# Designing a minibinder for a bacterial MPN domain-containing protein

Target, a bacterial MPN domain-containing protein: MNTTIYEKLEKYNKAIENKKIILSSSENVFNYIKTQFQGLNKEIVFFIGMDTKNQVRYKKLIFQGGLNYSIVETRQIIKECLINDLSGFFLIHNHPSGVVTPSEEDINITQRLKKASDLMNIRFLDHLILNYEENVYYSLFDNDKF

Starting binder: GLSLEQEATLDVIDAAIEIFEDIVEKYGDKDAKKQAAALRSLRKEVLAQFEEYVKAGGKDKEKDKHFRYAIVFEVRQRLADFKASKQ

The two are predicted to dock like this:
Amino acid sequence: MNTTIYEKLEKYNKAIENKKIILSSSENVFNYIKTQFQGLNKEIVFFIGMDTKNQVRYKKLIFQGGLNYSIVETRQIIKECLINDLSGFFLIHNHPSGVVTPSEEDINITQRLKKASDLMNIRFLDHLILNYEENVYYSLFDNDKF
Amino acid sequence: GLSLEQEATLDVIDAAIEIFEDIVEKYGDKDAKKQAAALRSLRKEVLAQFEEYVKAGGKDKEKDKHFRYAIVFEVRQRLADFKASKQ
């Protein structure tokens, strides 16, 4: 991509990952991101953007607060992929309760996002729900939820 | 109500609108402003077509599918054309 406007927007709106980090399994993703969820009593959502070789190019905290992440919109995720020229992505979140099994809302949001990512030929690689303190996670992809 | 596929199509349009609106807000780009306006008009028309399709009983699923992919193709083309125009 060769546009100065997009380059400026990318610089101001993302954390840039400079190391060569390859994520190719749910366990890789979990071990890579889990410390970001240490000691939390509120819900957060992380986005990890990937290139075609499953190298991490981008990560961003996209939700943090007392409301559930249902306000994270599919259009927001698609936008992040398009402006950062990403070929794939992961979503990761926690539940304040510590429970890692997905709610119906988690599944519905995931399935809507899968449809949008498929339309745009962007690989939605996995959606993880994790609990740092108990060192466990749930992969929606590995459990056939999308 | 709209199908999941129809909602996802609107989500794609909305993502593109937000991209162009961010460019307008940050840089005042007049071409981005025109693109955002065009996509908002497109969104209105697409939503109306989806609603009419649902009211008519949701028949001819292949025609609705071709329409959704045509819309996505147009959105991609507008983004690509804008990028090319700024080289």

All structures and binding outcomes here are computed, and none is measured.

## Helix 1 and the target's charged residues

Problem 1. Is complex formation predicted to be favoured or disfavoured by the binder edit E18F?

Solution. Disfavoured. E18 forms salt bridges with the target's R75 and K79. Phenylalanine still lies against both but cannot pair with their charges, which probably explains the loss. A new bridge from the binder's D14 to R75 does not compensate, and the starting design remains the current lead.

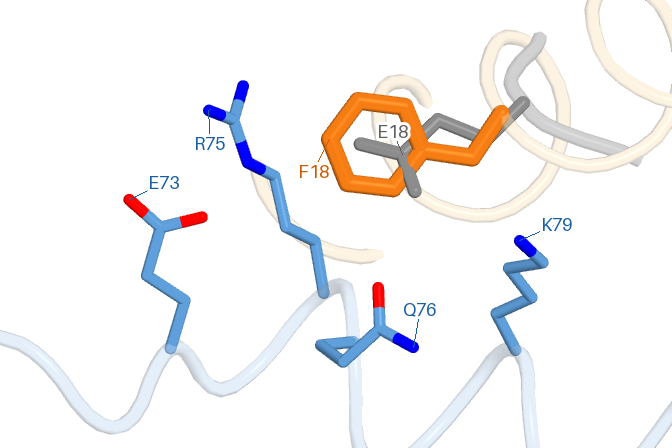
E18F near the target's R75 and K79, with the old side chain gray, the new one orange and target residues blue. In every panel, a dashed line is a polar contact in that particular model; the text goes by what most predictions agree on, which may be fewer bonds.

Problem 2. Assess whether the L4R variant is expected to gain or lose affinity.

Solution. It is expected to lose a great deal. L4 rests against the target's Q111, R112 and K115, whereas the arginine variant cannot be placed reliably on the target. Repulsion from R112 and K115 is a plausible cause. L4 stays.

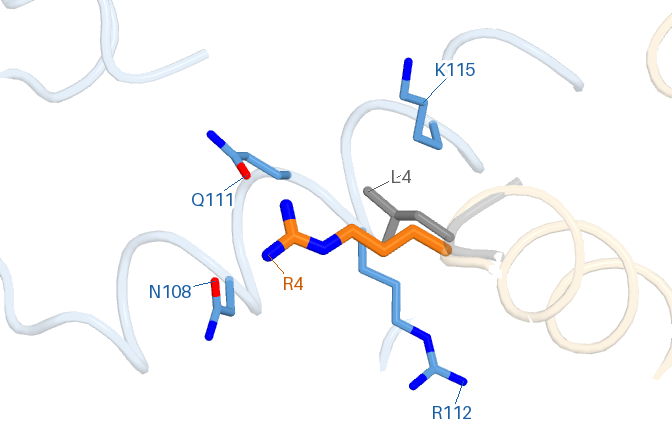
L4R, overlaid on the earlier pose, beside the target's Q111, R112 and K115.

Problem 3. Does I19E make the binder stick better in the model?

Solution. No, predicted binding is much worse. I19 nestles against the target's K79, L82 and I83, and with glutamate no dependable complex emerges. Although K79 offers an opposite charge, pressing a carboxylate against the two hydrophobic residues probably costs too much. The edit is dropped.

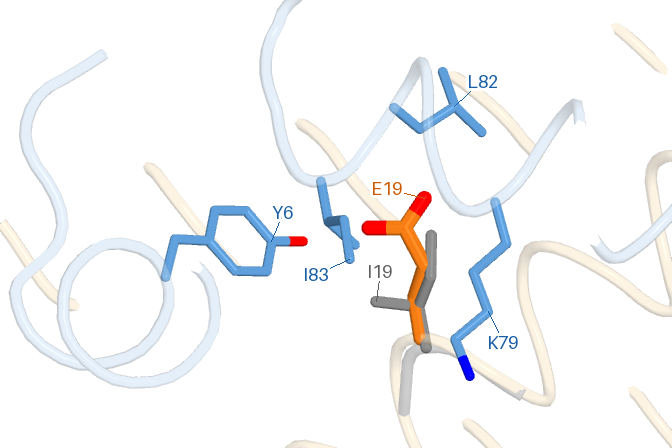
I19E, overlaid on the earlier pose, with the target's K79, L82 and I83.

Problem 4. If I introduce D11R, does predicted binding go down?

Solution. Yes, steeply. D11 touches the target's T74 and forms a salt bridge with its R112. Arginine leaves the binding arrangement uncertain, probably because it brings a bulky, positive side chain up to R112. The current lead is unchanged.

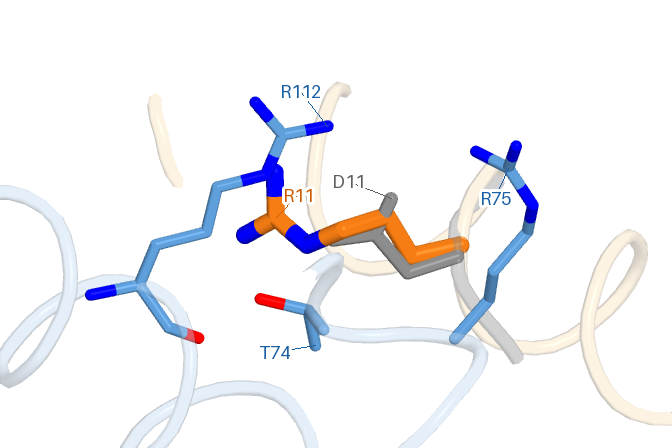
D11R, overlaid on the earlier pose, near the target's T74, R75 and R112.

Problem 5. Does D14A favour or disfavour the modelled complex?

Solution. Neither. D14 leans on the target's R75 without a steady salt bridge, and alanine keeps that contact. The acid seems dispensable here, but removing it brings no advantage, so D14 stays.

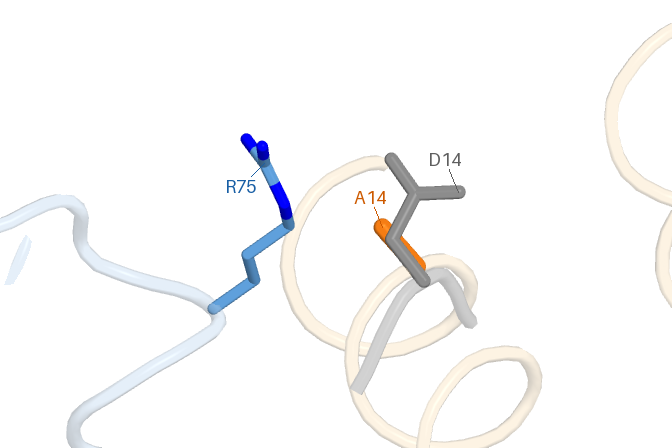
D14A beside the target's R75.

## Helix 3 and the far end of helix 1

Problem 6. Is the R76T variant predicted to gain or lose affinity?

Solution. Likely neither. The binder's R76 lies against the target's M120 and donates a hydrogen bond to its backbone. Threonine keeps the packing and loses the bond, suggesting that the bond adds little. R76 is retained.

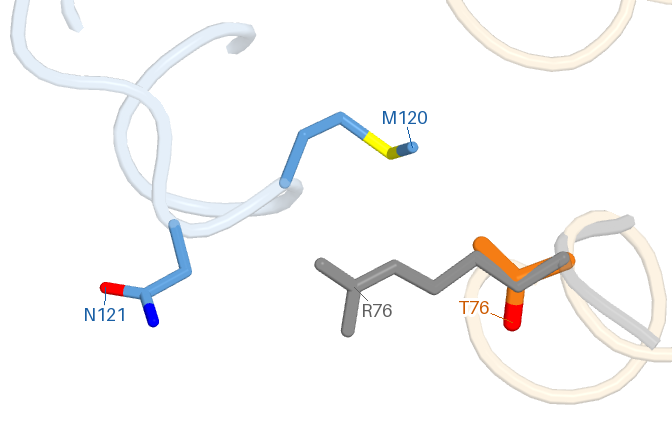
R76T with the target's M120 and N121.

Problem 7. Would V72L be expected to help the binder hold on to the target?

Solution. No, predicted binding becomes far worse. Valine and leucine both contact the target's L119, but the surroundings change. The binder's L79 gains contact with target L82, while its L4 and E7 lose target R112 and its A15 loses target R75. The longer side chain may act as a wedge that shifts helix 1. V72 stays.

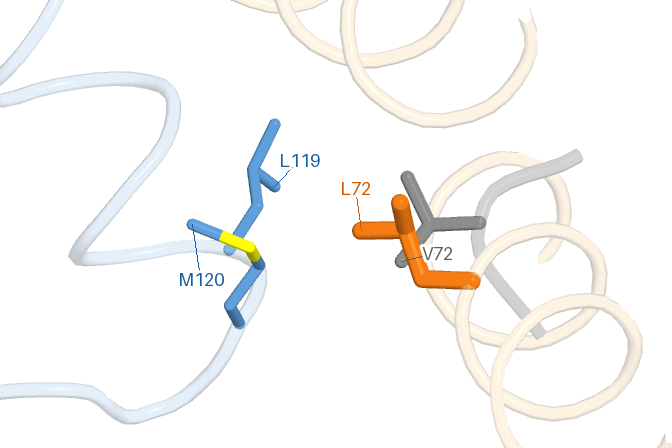
V72L next to the target's L119 and M120.

Problem 8. If I introduce K26L, does computed binding drop?

Solution. No, it holds steady. K26, on helix 1, has no consistent contact with the target, and leucine only grazes the target's L9. A hydrophobic side chain probably needs more burial than this to help. The edit is not kept.

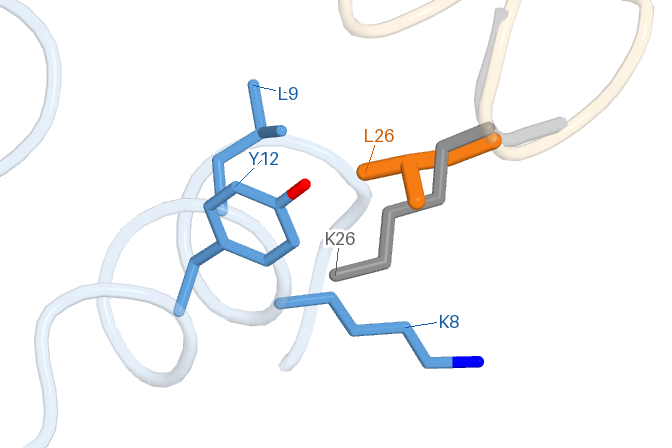
K26L near the target's K8, L9 and Y12.

Problem 9. Is complex formation expected to be favoured or disfavoured by Y69L?

Solution. Neither. Y69, on helix 3, rests on the target's L119, which leucine just brushes. Thinning this contact has little effect, so the aromatic ring appears to be a minor contributor. Y69 stays.

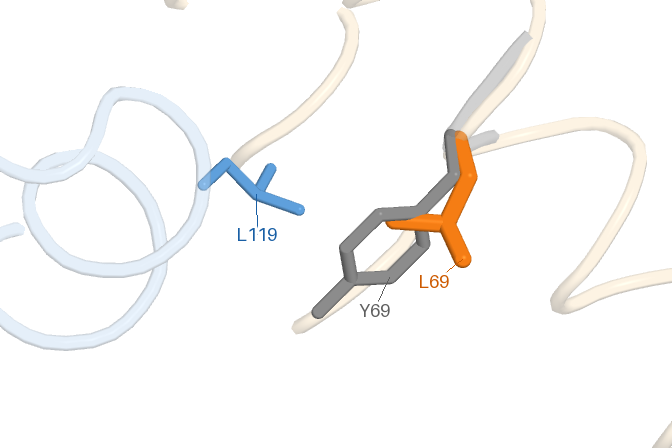
Y69L beside the target's L119.

Problem 10. Assess whether the R68P variant is predicted to gain or lose affinity.

Solution. It is predicted to gain affinity. R68, on helix 3, makes no lasting contact with the target, and proline touches the target's L119 only lightly. Elsewhere, the binder's V72 gains contact with target M120, while its E5 loses a salt bridge to target K115.

Proline restricts the backbone and often disturbs helices, so it may adjust how helix 3 sits, though the contacts do not settle the cause. The R68P variant becomes the current lead.

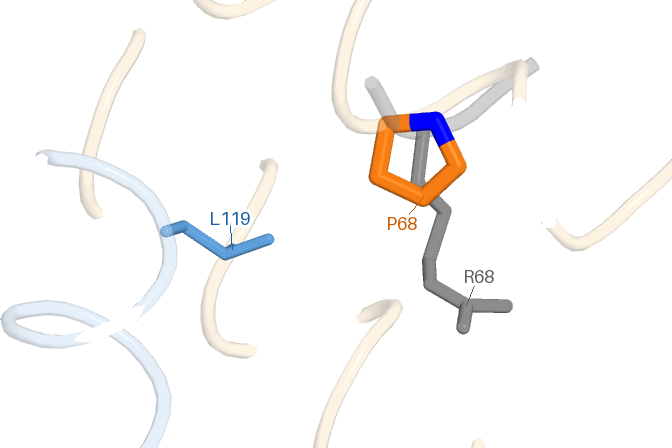
R68P near the target's L119.

Problem 11. Is L79Y expected to make the current lead stick better?

Solution. No, predicted binding stays roughly where it is. In the current lead, L79 on helix 3 meets the target's L82, and tyrosine does the same. The ring and hydroxyl find no additional partner, so the extra size apparently offers nothing. L79 stays.

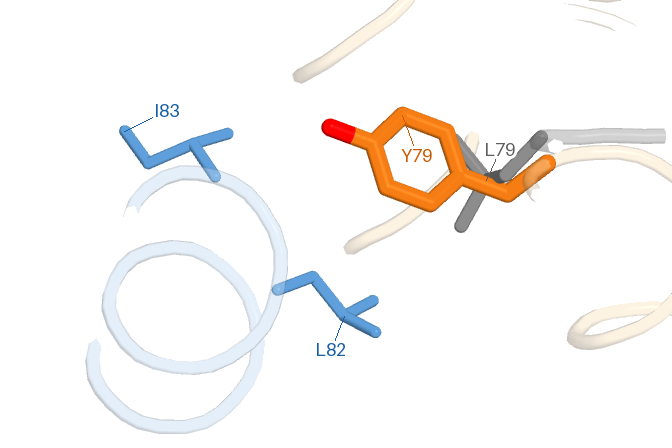
L79Y with the target's L82 and I83.

## The first half of helix 1

Problem 12. If I introduce D11M, does predicted binding go down?

Solution. No, it goes up. Methionine gives up aspartate's salt bridge with the target's R112 but packs against that residue, keeps target T74 and reaches target I78. The binder's V12 and R76 also gain target L82, and its E5 gains target L119, while its E7 loses R112 and its A15 loses R75.

A flexible, nonpolar chain seems to be worth more here than the ion pair. Set beside D11R, this round suggests that length is welcome when it comes without positive charge. D11M joins R68P in the current lead.

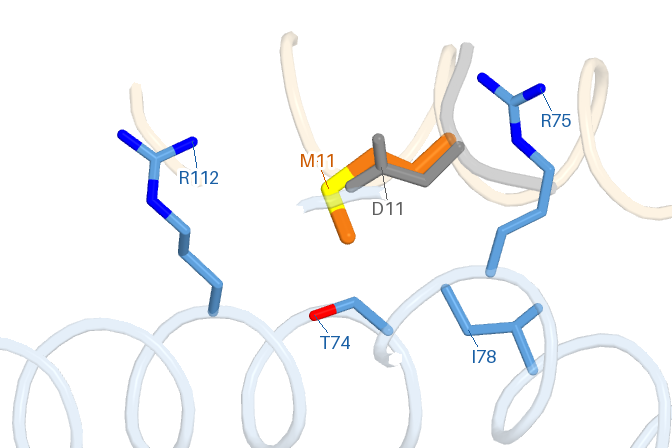
D11M among the target's T74, R75, I78 and R112.

Problem 13. Does L4E favour or disfavour the predicted complex?

Solution. Neither. Of leucine's target partners, Q111, R112 and K115, glutamate keeps only K115, and the binder's E5 loses its own contact with that lysine. An acid's attraction to this positive patch may offset the reduced packing. Together with L4R, this suggests that avoiding positive charge matters more than having leucine. L4 is retained.

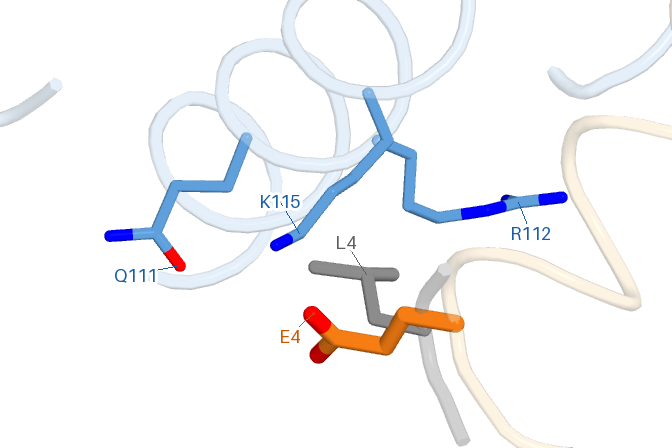
L4E beside the target's Q111, R112 and K115.

Problem 14. Is the E5Q variant expected to gain or lose affinity?

Solution. Likely neither. E5 touches the target's K115 and L119, while glutamine touches only L119. The current lead already lacks the salt bridge to K115, which may be why neutralising this position costs so little. E5 stays.

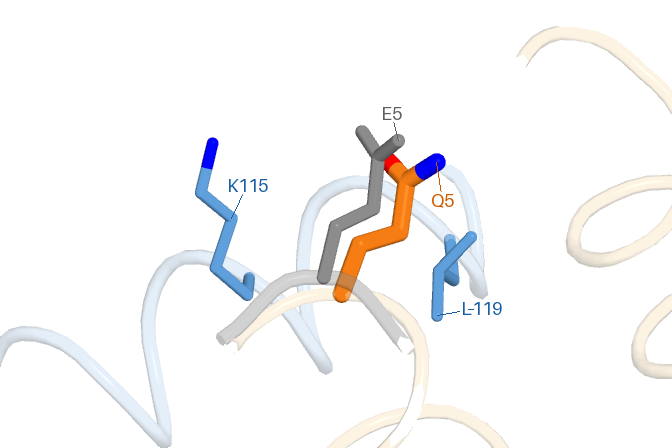
E5Q with the target's K115 and L119.

## Around the target's L82

Problem 15. Would I19P improve the binder's grip in the model?

Solution. No, predicted binding is worse. Proline keeps isoleucine's contact with the target's K79 but loses L82 and I83. The binder's L4, E5 and E18 also lose contact with target R112, K115 and R75, respectively. Proline may distort helix 1, and like glutamate it probably cannot supply the hydrophobic cover this site needs. I19 stays.

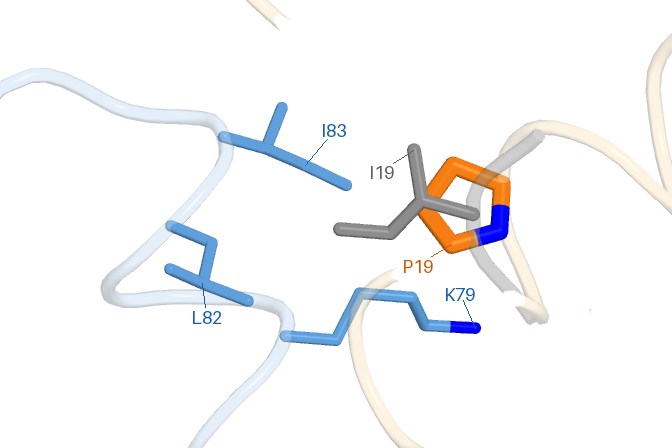
I19P with the target's K79, L82 and I83.

Problem 16. If I introduce R76M, does modelled binding fall?

Solution. No, it holds steady. Methionine preserves arginine's packing against the target's L82 and M120 but loses the hydrogen bond to the M120 backbone. As with R76T, neither that bond nor the charge appears necessary. The edit is not carried forward.

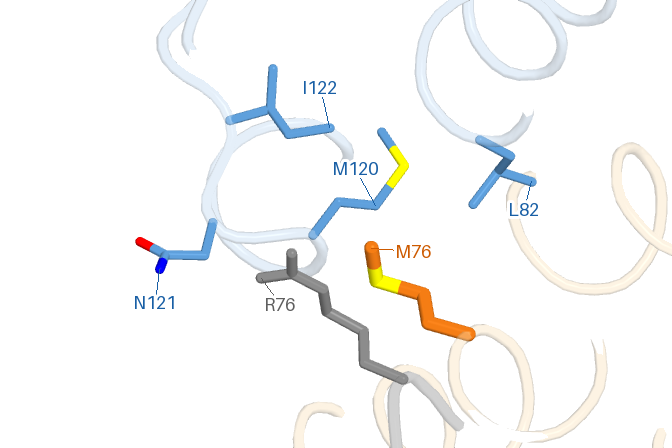
R76M near the target's L82, M120, N121 and I122.

## What the target wants from a binder

The best design carries D11M and R68P. It is predicted to bind better than the starting design, with a confidently modelled interface.

Final binder: GLSLEQEATLMVIDAAIEIFEDIVEKYGDKDAKKQAAALRSLRKEVLAQFEEYVKAGGKDKEKDKHFPYAIVFEVRQRLADFKASKQ

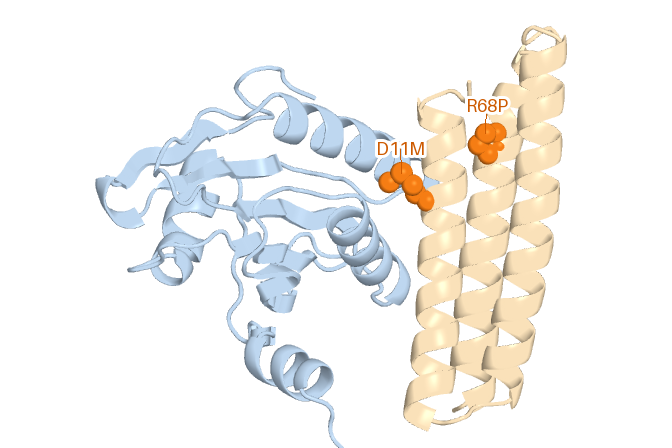
The whole final complex, with the target pale blue, the binder pale orange and side chains that differ from the start as orange spheres.

The predictions favour a helix 1 that combines hydrophobic packing with a well-placed acid. Binder position 19 does best with isoleucine against the target's L82 and I83, and position 11 with a flexible, nonpolar methionine reaching target T74, I78 and R112. Position 18 prefers glutamate, paired with target R75 and K79. Position 4 accepts leucine or glutamate. The binder's A8, V12, A15 and D22 also line the interface, but their preferences are untested.

On helix 3, the predictions favour the compact valine at position 72, against the target's L119 and M120, and proline over arginine at 68, for reasons that remain unclear. Binder positions 5, 14, 26, 69, 76 and 79 tolerate the replacements tried without benefiting from them.

The predictions argue against positive charge at binder positions 4 and 11, an aromatic ring in place of the acid at 18, glutamate or proline at 19, and the extra bulk of leucine at 72.